User: The target is a response regulator receiver domain-containing protein from Consotaella.

Target sequence: MSLPIAPIFGRAGRQQSVSNMALIDQPGRPVVLVIDDDGAVRGSLQFSLELEGFETAVYADADEFFTGGAVPAMACVVVDYILPGLNGLELVERLRAEGSACPAILITSQPKASVRRKAAQLDVTIIEKPLLGNALVEEIKRSLETLSDRLVPVKALGSKA

Starting binder: NFYYFALMYKNMPEYYDPNKSAAEMAYILAEKVAKEEGLSLEQKKEAFKFGVRAFEKRFEELQ

Predicted structure:
């Protein structure tokens, strides 16, 4: 039984920099939060994303995820639809209800129309299994760039314009 | 360091699964090799990286 390296181990020095000027001095990496009950999916995503330069945290189910503390401001959630307990869309729905607008990506096989409709309502992008090529990595990058645009304190510039 | 890449390659046919990504197959095999050979985490990650490339090449050849 291996111990996952998850946020619950409390990575010292989690990058909670205030403002983008602090980030210039101490660049923080976005965190990709992966929820999947399949150990090989979790482990392979963790290794793949770390090789791409992302900090990752992995969780086997929703209970583990929500016990792991608040979602960082610069984060992207990658969640499997089939999970024990809450399914992946229910997990995102709860995350939204708790006030997080972080991007979420649903990974699933052969999603039915109802799953597609619910994902669209939650603004969740679907990527189908098996995870071939670089589609997931590209979607994570795009999601984090969009999030970064929203979080950069452009208000110092844009609020005066 | 080189020898466990050879173990990865030797064992790949048993771990091929058309329903898994190259990364999933590489992870499963790298974990097995790392446990059997006592590899460090860094060595396991390198074996994984090698395996992803090797399985991706294998997918192309089987198409």
């Amino acid at each position: 039984m291996s111990l996952p390296i998850a946020p619950i181990f409390g990575r010292a020095g989690r990058q909670q920099s205030v403002s983008n000027m602090a980030l210039i001095d101490q660049p923080g990496r976005p965190v990709v939060l992966v929820i999947d009950d399949d150990g090989a999916v979790r482990g392979s995503l963790q290794f793949s994303l770390e090789l791409e330069g992302f900090e990752t945290a992995v969780y086997a189910d929703a209970d583990e995820f929500f016990t792991g503390g608040a979602v960082p401001a610069m984060a992207c959630v990658v969640v499997d639809y089939i999970l024990p307990g809450l399914n992946g869309l229910e997990l995102v729905e709860r995350l939204r209800a708790e006030g997080s607008a972080c991007p979420a990506i649903l990974i699933t096989s052969q999603p039915k129309a109802s799953v597609r409709r619910k994902a669209a309502q939650l603004d969740v992008t679907i990527i189908e299994k098996p995870l071939l090529g670089n589609a997931l990595v590209e979607e994570i990058k795009r999601s984090l760039e969009t999030l970064s645009d929203r979080l950069v304190p452009v208000k110092a510039l844009g609020s005066k314009a | 360091n080189f020898y466990y890449f050879a173990l990865m390659y030797k064992n790949m046919p048993e771990y091929y699964d058309p329903n898994k990504s190259a990364a999933e197959m590489a992870y499963i095999l790298a974990e097995k090799v790392a446990k059997e050979e006592g590899l460090s985490l860094e060595q396991k990650k390198e074996a994984f990286k090698f395996g992803v490339r090797a399985f991706e090449k294998r997918f192309e050849e089987l198409q």

Reply: All structures and binding outcomes discussed here are computed predictions, not measurements.

User: What does S21E do to the starting binder?

Reply: Ser21 sits in a binder loop and rests against the target's Leu131. With glutamate there, predicted binding is greatly reduced. No reliable bound arrangement emerges, so I can only infer that the longer, charged side chain is poorly accommodated in this version of the interface. The starting binder remains the template, meaning the best design so far, on which each variant is built.

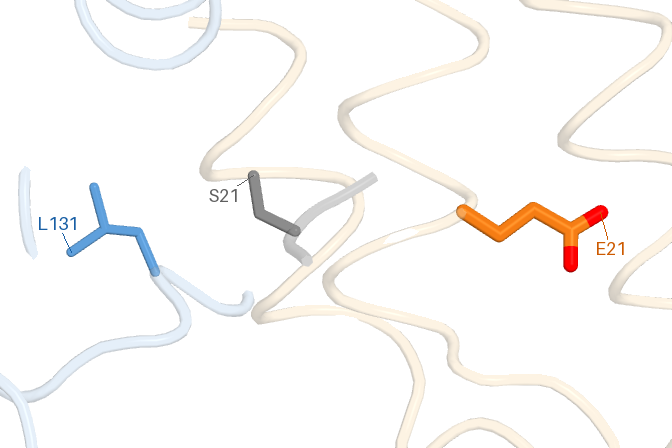
S21E overlaid on the template's pose near target Leu131, with the old side chain in gray, the new one in orange and the target in blue. Dashes in these pictures mark polar contacts in a single prediction; the text counts only contacts that most of the models share.

User: What about S21E together with E24T and E60R?

Reply: Besides Ser21, this changes Glu24 in the binder's second helix, which touches target Val41 and lies near the like-charged Asp38, and Glu60 in its third helix, which has no lasting target contact. The modelled interaction gets much weaker. The binder finds no dependable position, and the loss cannot be assigned to any one edit.

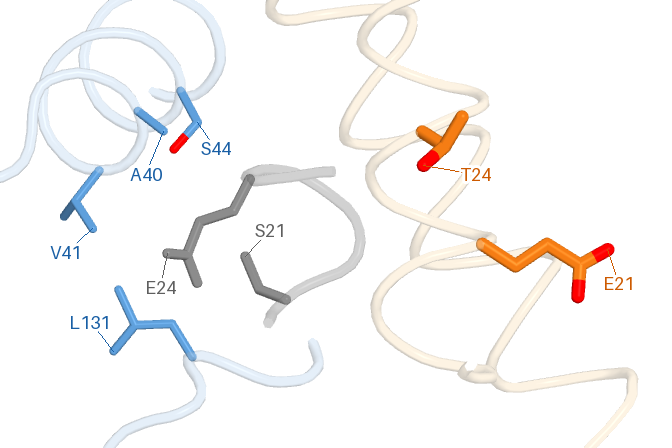
E24T and S21E on the template's pose, with target Ala40, Val41, Ser44 and Leu131.

User: And N11L, A23I and E60R?

Reply: Asn11, in the binder's first helix, has no regular partner on the target, just like Glu60. Ala23, in the second helix, only grazes target Ser44 and Ser48. Predicted affinity decreases sharply, and the binder's placement becomes uncertain. Only A23I is at the interface, but the others could affect the binder's own fold.

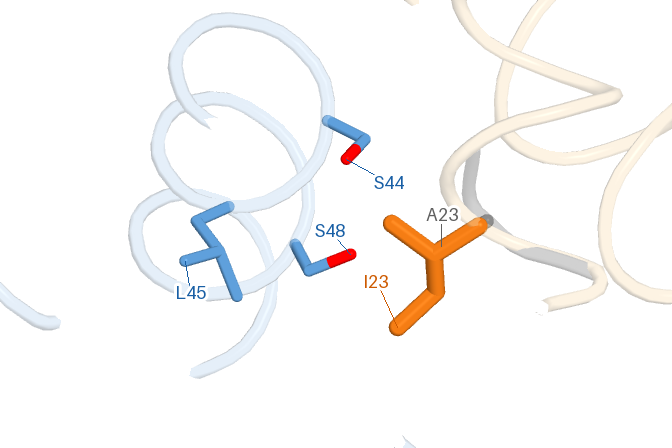
A23I on the template's pose, beside target Ser44, Leu45 and Ser48.

User: How does A23I fare alone?

Reply: Here only the small alanine facing those two target serines changes. Predicted binding is reduced, so the template stays. Ile23 settles against target Ser44, binder Lys45 reaches target Leu51, and binder Glu56 hydrogen-bonds to the backbone of target Gly133. Meanwhile, the binder's Tyr27 leaves target Ala40, its Leu41 leaves target Phe47, and its Lys45 loses a salt bridge to target Glu50. The added bulk seems to rearrange the interface at a net cost.

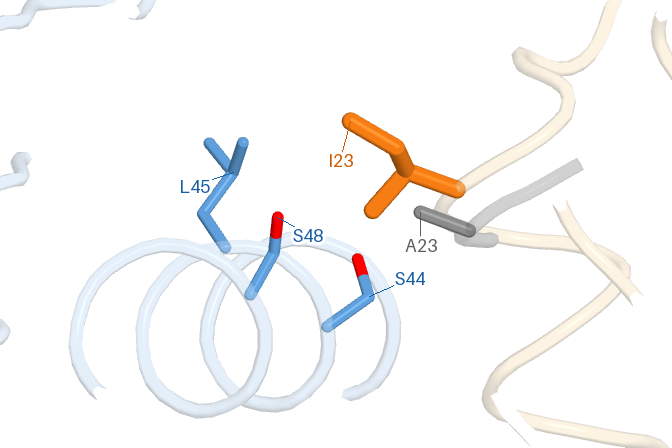
A23I with target Ser44, Leu45 and Ser48.

User: And E24T alone?

Reply: This replaces the glutamate that touches target Val41 and sits near Asp38. The modelled interaction becomes far weaker, with no trustworthy docking. Removing a negative charge beside another might be expected to help, but any such relief is apparently not enough here. The contacts do not explain the loss.

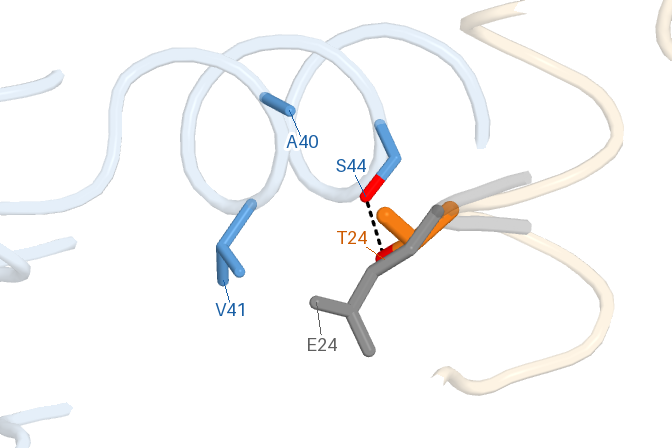
E24T with target Ala40, Val41 and Ser44.

User: What happens with E24N, Y27N and K49R?

Reply: Along with Glu24, this changes binder Tyr27, which lies across Ala40, Gly43, Ser44 and Phe47 on a target helix, and binder Lys49, which touches target Leu51. There is a large decrease in predicted affinity, and no clear bound position. Asparagine cannot cover the surface that a tyrosine ring does, which is a plausible cause, though this variant does not isolate it.

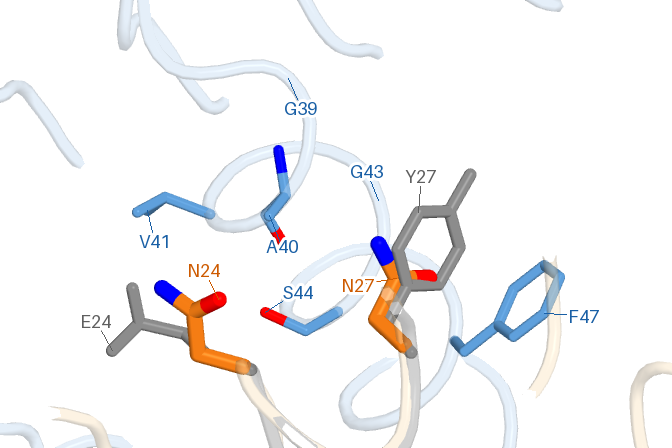
Y27N and E24N on the template's pose, with target Gly39, Ala40, Val41, Gly43, Ser44 and Phe47.

User: What does E60R do by itself?

Reply: It reverses the charge at a third-helix position that makes no steady contact with the target. Predicted binding is essentially unchanged. The binder shifts on the target, but Arg60 finds no partner either, which probably explains the indifference. The edit is not kept.

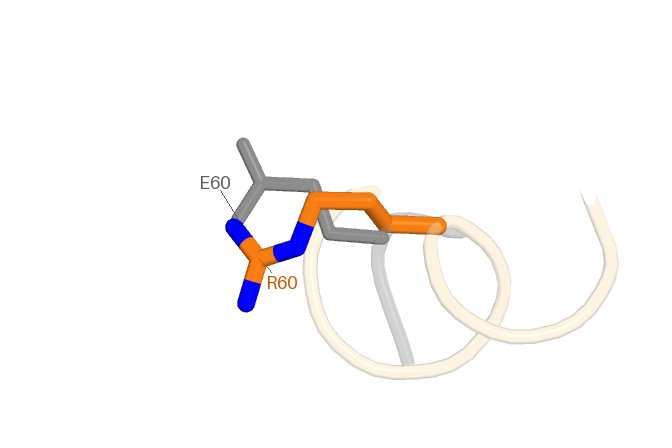
E60R, with no target residue near enough to be drawn.

User: How about L41V, K44A and F48Y?

Reply: All three sit in the binder's third helix and touch target Phe47, and binder Phe48 also meets target Ser44, Ser48 and Leu51. The modelled interaction gets much weaker, leaving no credible complex. Two edits shorten side chains around the target's aromatic ring and the third adds a polar group, so any of them could disturb this hydrophobic cluster.

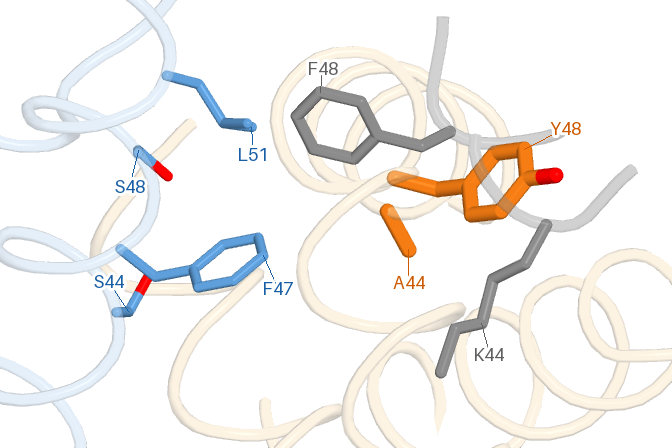
F48Y and K44A with target Ser44, Phe47, Ser48 and Leu51.

User: Back in the loop, what about S21L?

Reply: Leucine replaces the serine next to target Leu131. Predicted affinity decreases steeply, and the binder has no settled placement. Two leucines can pack well together, but hydrophobicity alone does not appear to be what this loop position needs.

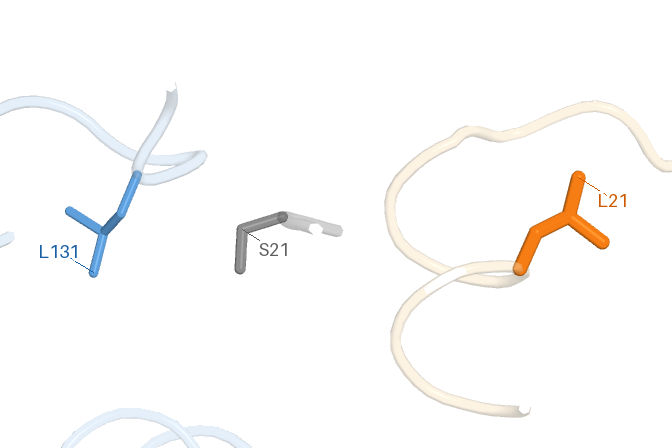
S21L on the template's pose, next to target Leu131.

User: What does F48Y do alone?

Reply: It adds a hydroxyl to the binder ring that sits among target Ser44, Phe47, Ser48 and Leu51. Predicted binding is severely reduced, without a reliable pose. The hydroxyl may be crowded, or buried with no hydrogen-bond partner. This edit could account for the loss seen with L41V and K44A, although that does not show those two are harmless.

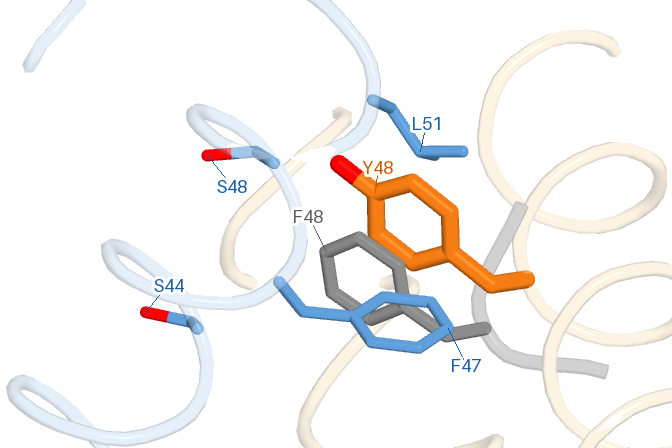
F48Y with target Ser44, Phe47, Ser48 and Leu51.

User: And A23E?

Reply: The alanine that brushes target Ser44 and Ser48 becomes long and acidic. The result is a much weaker modelled interaction with no well-defined complex. A carboxylate in this close space would probably have to shed water, which may be why it fares worse than isoleucine.

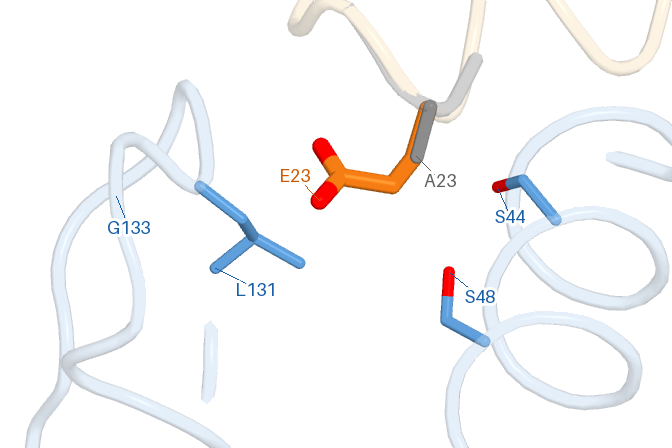
A23E on the template's pose, with target Ser44, Ser48, Leu131 and Gly133.

User: What comes of E24K, L41W and K45Y?

Reply: Binder Glu24 lies near target Asp38, binder Leu41 and Lys45 both touch target Phe47, and Lys45 also pairs with target Glu50. Predicted affinity decreases greatly, and no convincing pose remains. Lysine might attract Asp38, but the two large rings could crowd Phe47, and tyrosine cannot keep the salt bridge. These effects cannot be separated here.

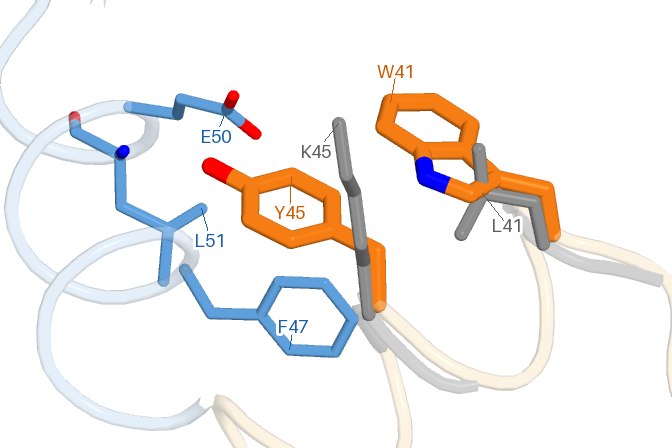
K45Y and L41W on the template's pose, with target Phe47, Glu50 and Leu51.

User: What about K45I?

Reply: Binder Lys45 offers its hydrocarbon stem to target Phe47 and its charged tip to target Glu50. With isoleucine, predicted binding is greatly reduced and the docking is unresolved. A shorter, branched side chain has neither lysine's reach nor its charge, and either could matter.

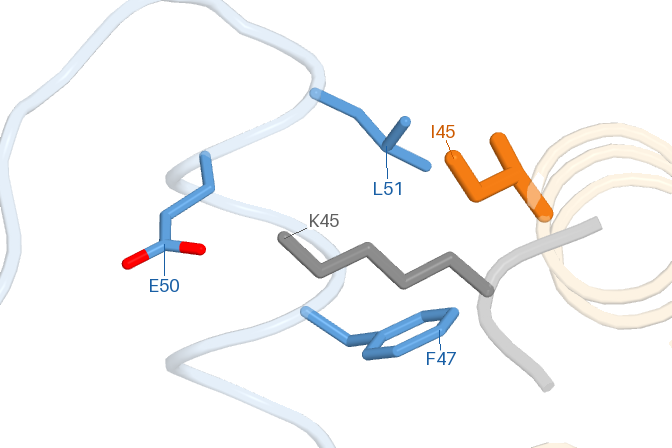
K45I with target Phe47, Glu50 and Leu51.

User: And S21I?

Reply: The loop serine against target Leu131 becomes a branched hydrophobic residue. The modelled interaction gets far weaker, with no dependable pose. As with leucine, nonpolar bulk that lacks a side-chain hydrogen-bonding group seems ill suited here. The template is still the starting binder.

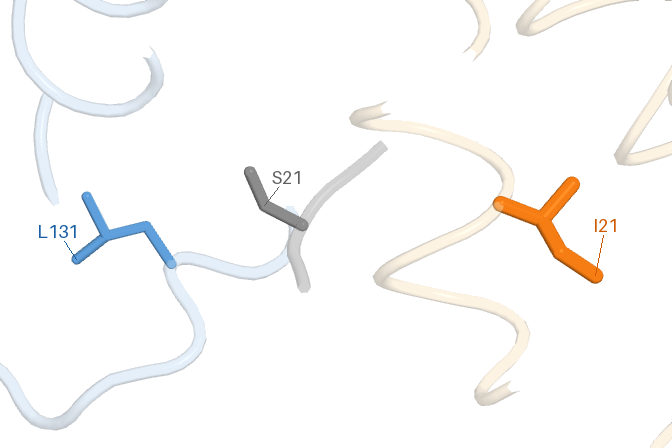
S21I on the template's pose, next to target Leu131.

User: What if A23I, E24T and E60R are combined?

Reply: In the template, Ala23 skims target Ser44 and Ser48, Glu24 touches target Val41 near Asp38, and Glu60 has no steady partner. Predicted binding is improved, and this variant becomes the template with all three edits.

The binder shifts. Its Ile23 presses on target Ser44, while its Thr24 touches target Ala40 and Val41 and hydrogen-bonds to Ser44. Arg60 still has no lasting contact. Binder Lys45 moves from target Phe47 to Leu51, and binder Glu56 bonds to the backbone of target Gly133. Binder Tyr27 gives up target Ala40, and binder Leu41 gives up target Phe47.

Singly, two of these edits reduce predicted binding and the third is neutral, so the gain belongs to the combination. Perhaps isoleucine encourages a placement in which threonine can make its hydrogen bond, though a role for Arg60 cannot be excluded.

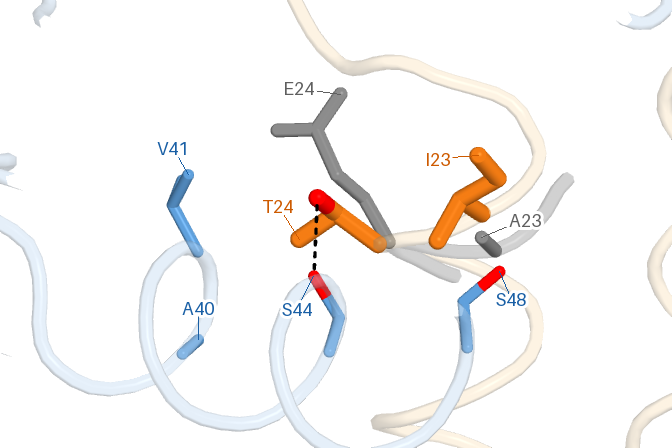
E24T and A23I with target Ala40, Val41, Ser44 and Ser48.

User: What does S21E do on this template?

Reply: Binder Ser21 now touches target Pro130 as well as Leu131. Predicted affinity increases greatly, and the edit is kept. Glu21 retains both contacts and adds a hydrogen bond to the backbone of Leu131. Since the same edit is very damaging in the starting binder, the shifted pose probably brings the loop to where glutamate can reach that backbone.

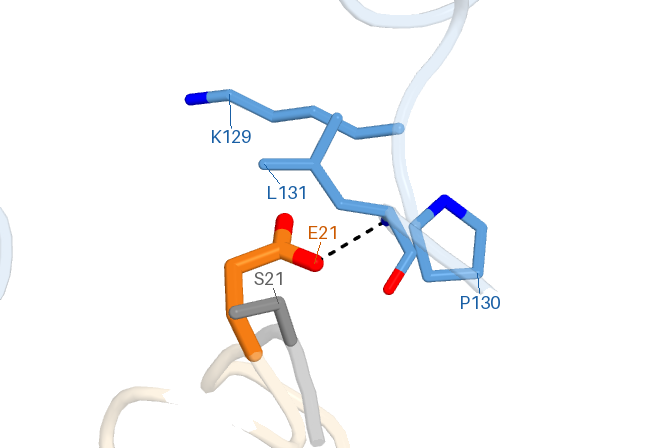
S21E with target Lys129, Pro130 and Leu131.

User: Which design is best overall?

Reply: It is the one carrying S21E, A23I, E24T and E60R. Its interface is modelled with confidence, and its predicted binding is greatly improved over the start.

Final binder: NFYYFALMYKNMPEYYDPNKEAITMAYILAEKVAKEEGLSLEQKKEAFKFGVRAFEKRFRELQ

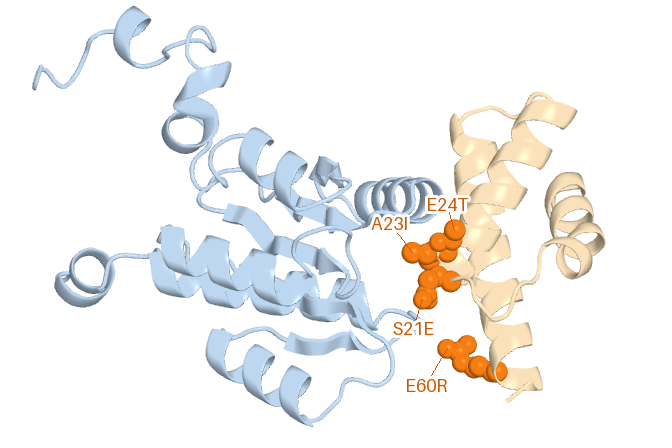
The whole final complex, with the target in pale blue, the binder in pale orange and the side chains that differ from the start as orange spheres.

User: What does this target want from a binder?

Reply: The predictions favor covering two neighboring target surfaces: the helix from Ala40 to Leu51, and the loop from Lys129 to Gly133.

On the helix, they favor aromatic and aliphatic packing. Binder Tyr27 covers target Gly43, Ser44 and Phe47, and binder Phe48 meets target Phe47, Ser48 and Leu51. The binder's long Lys44 and Lys45 lie against target Phe47 and Leu51, respectively. In the final design, binder Ile23 rests on target Leu45 and binder Ile28 on target Ala40, while the binder's small, polar Thr24 hydrogen-bonds to target Ser44.

On the loop, they favor side chains that accept hydrogen bonds from the backbone: binder Glu21 at target Leu131, and binder Glu56 at target Gly133. Binder Phe59 adds a ring against target Pro130 and Leu132.

On the starting binder, the predictions disfavor leucine or isoleucine at 21, glutamate at 23, isoleucine at 45 and tyrosine at 48. They also disfavor introducing Glu21, Ile23 or Thr24 singly. They favor Ile23 and Thr24 together, seen here alongside Arg60, and Glu21 once those are in place.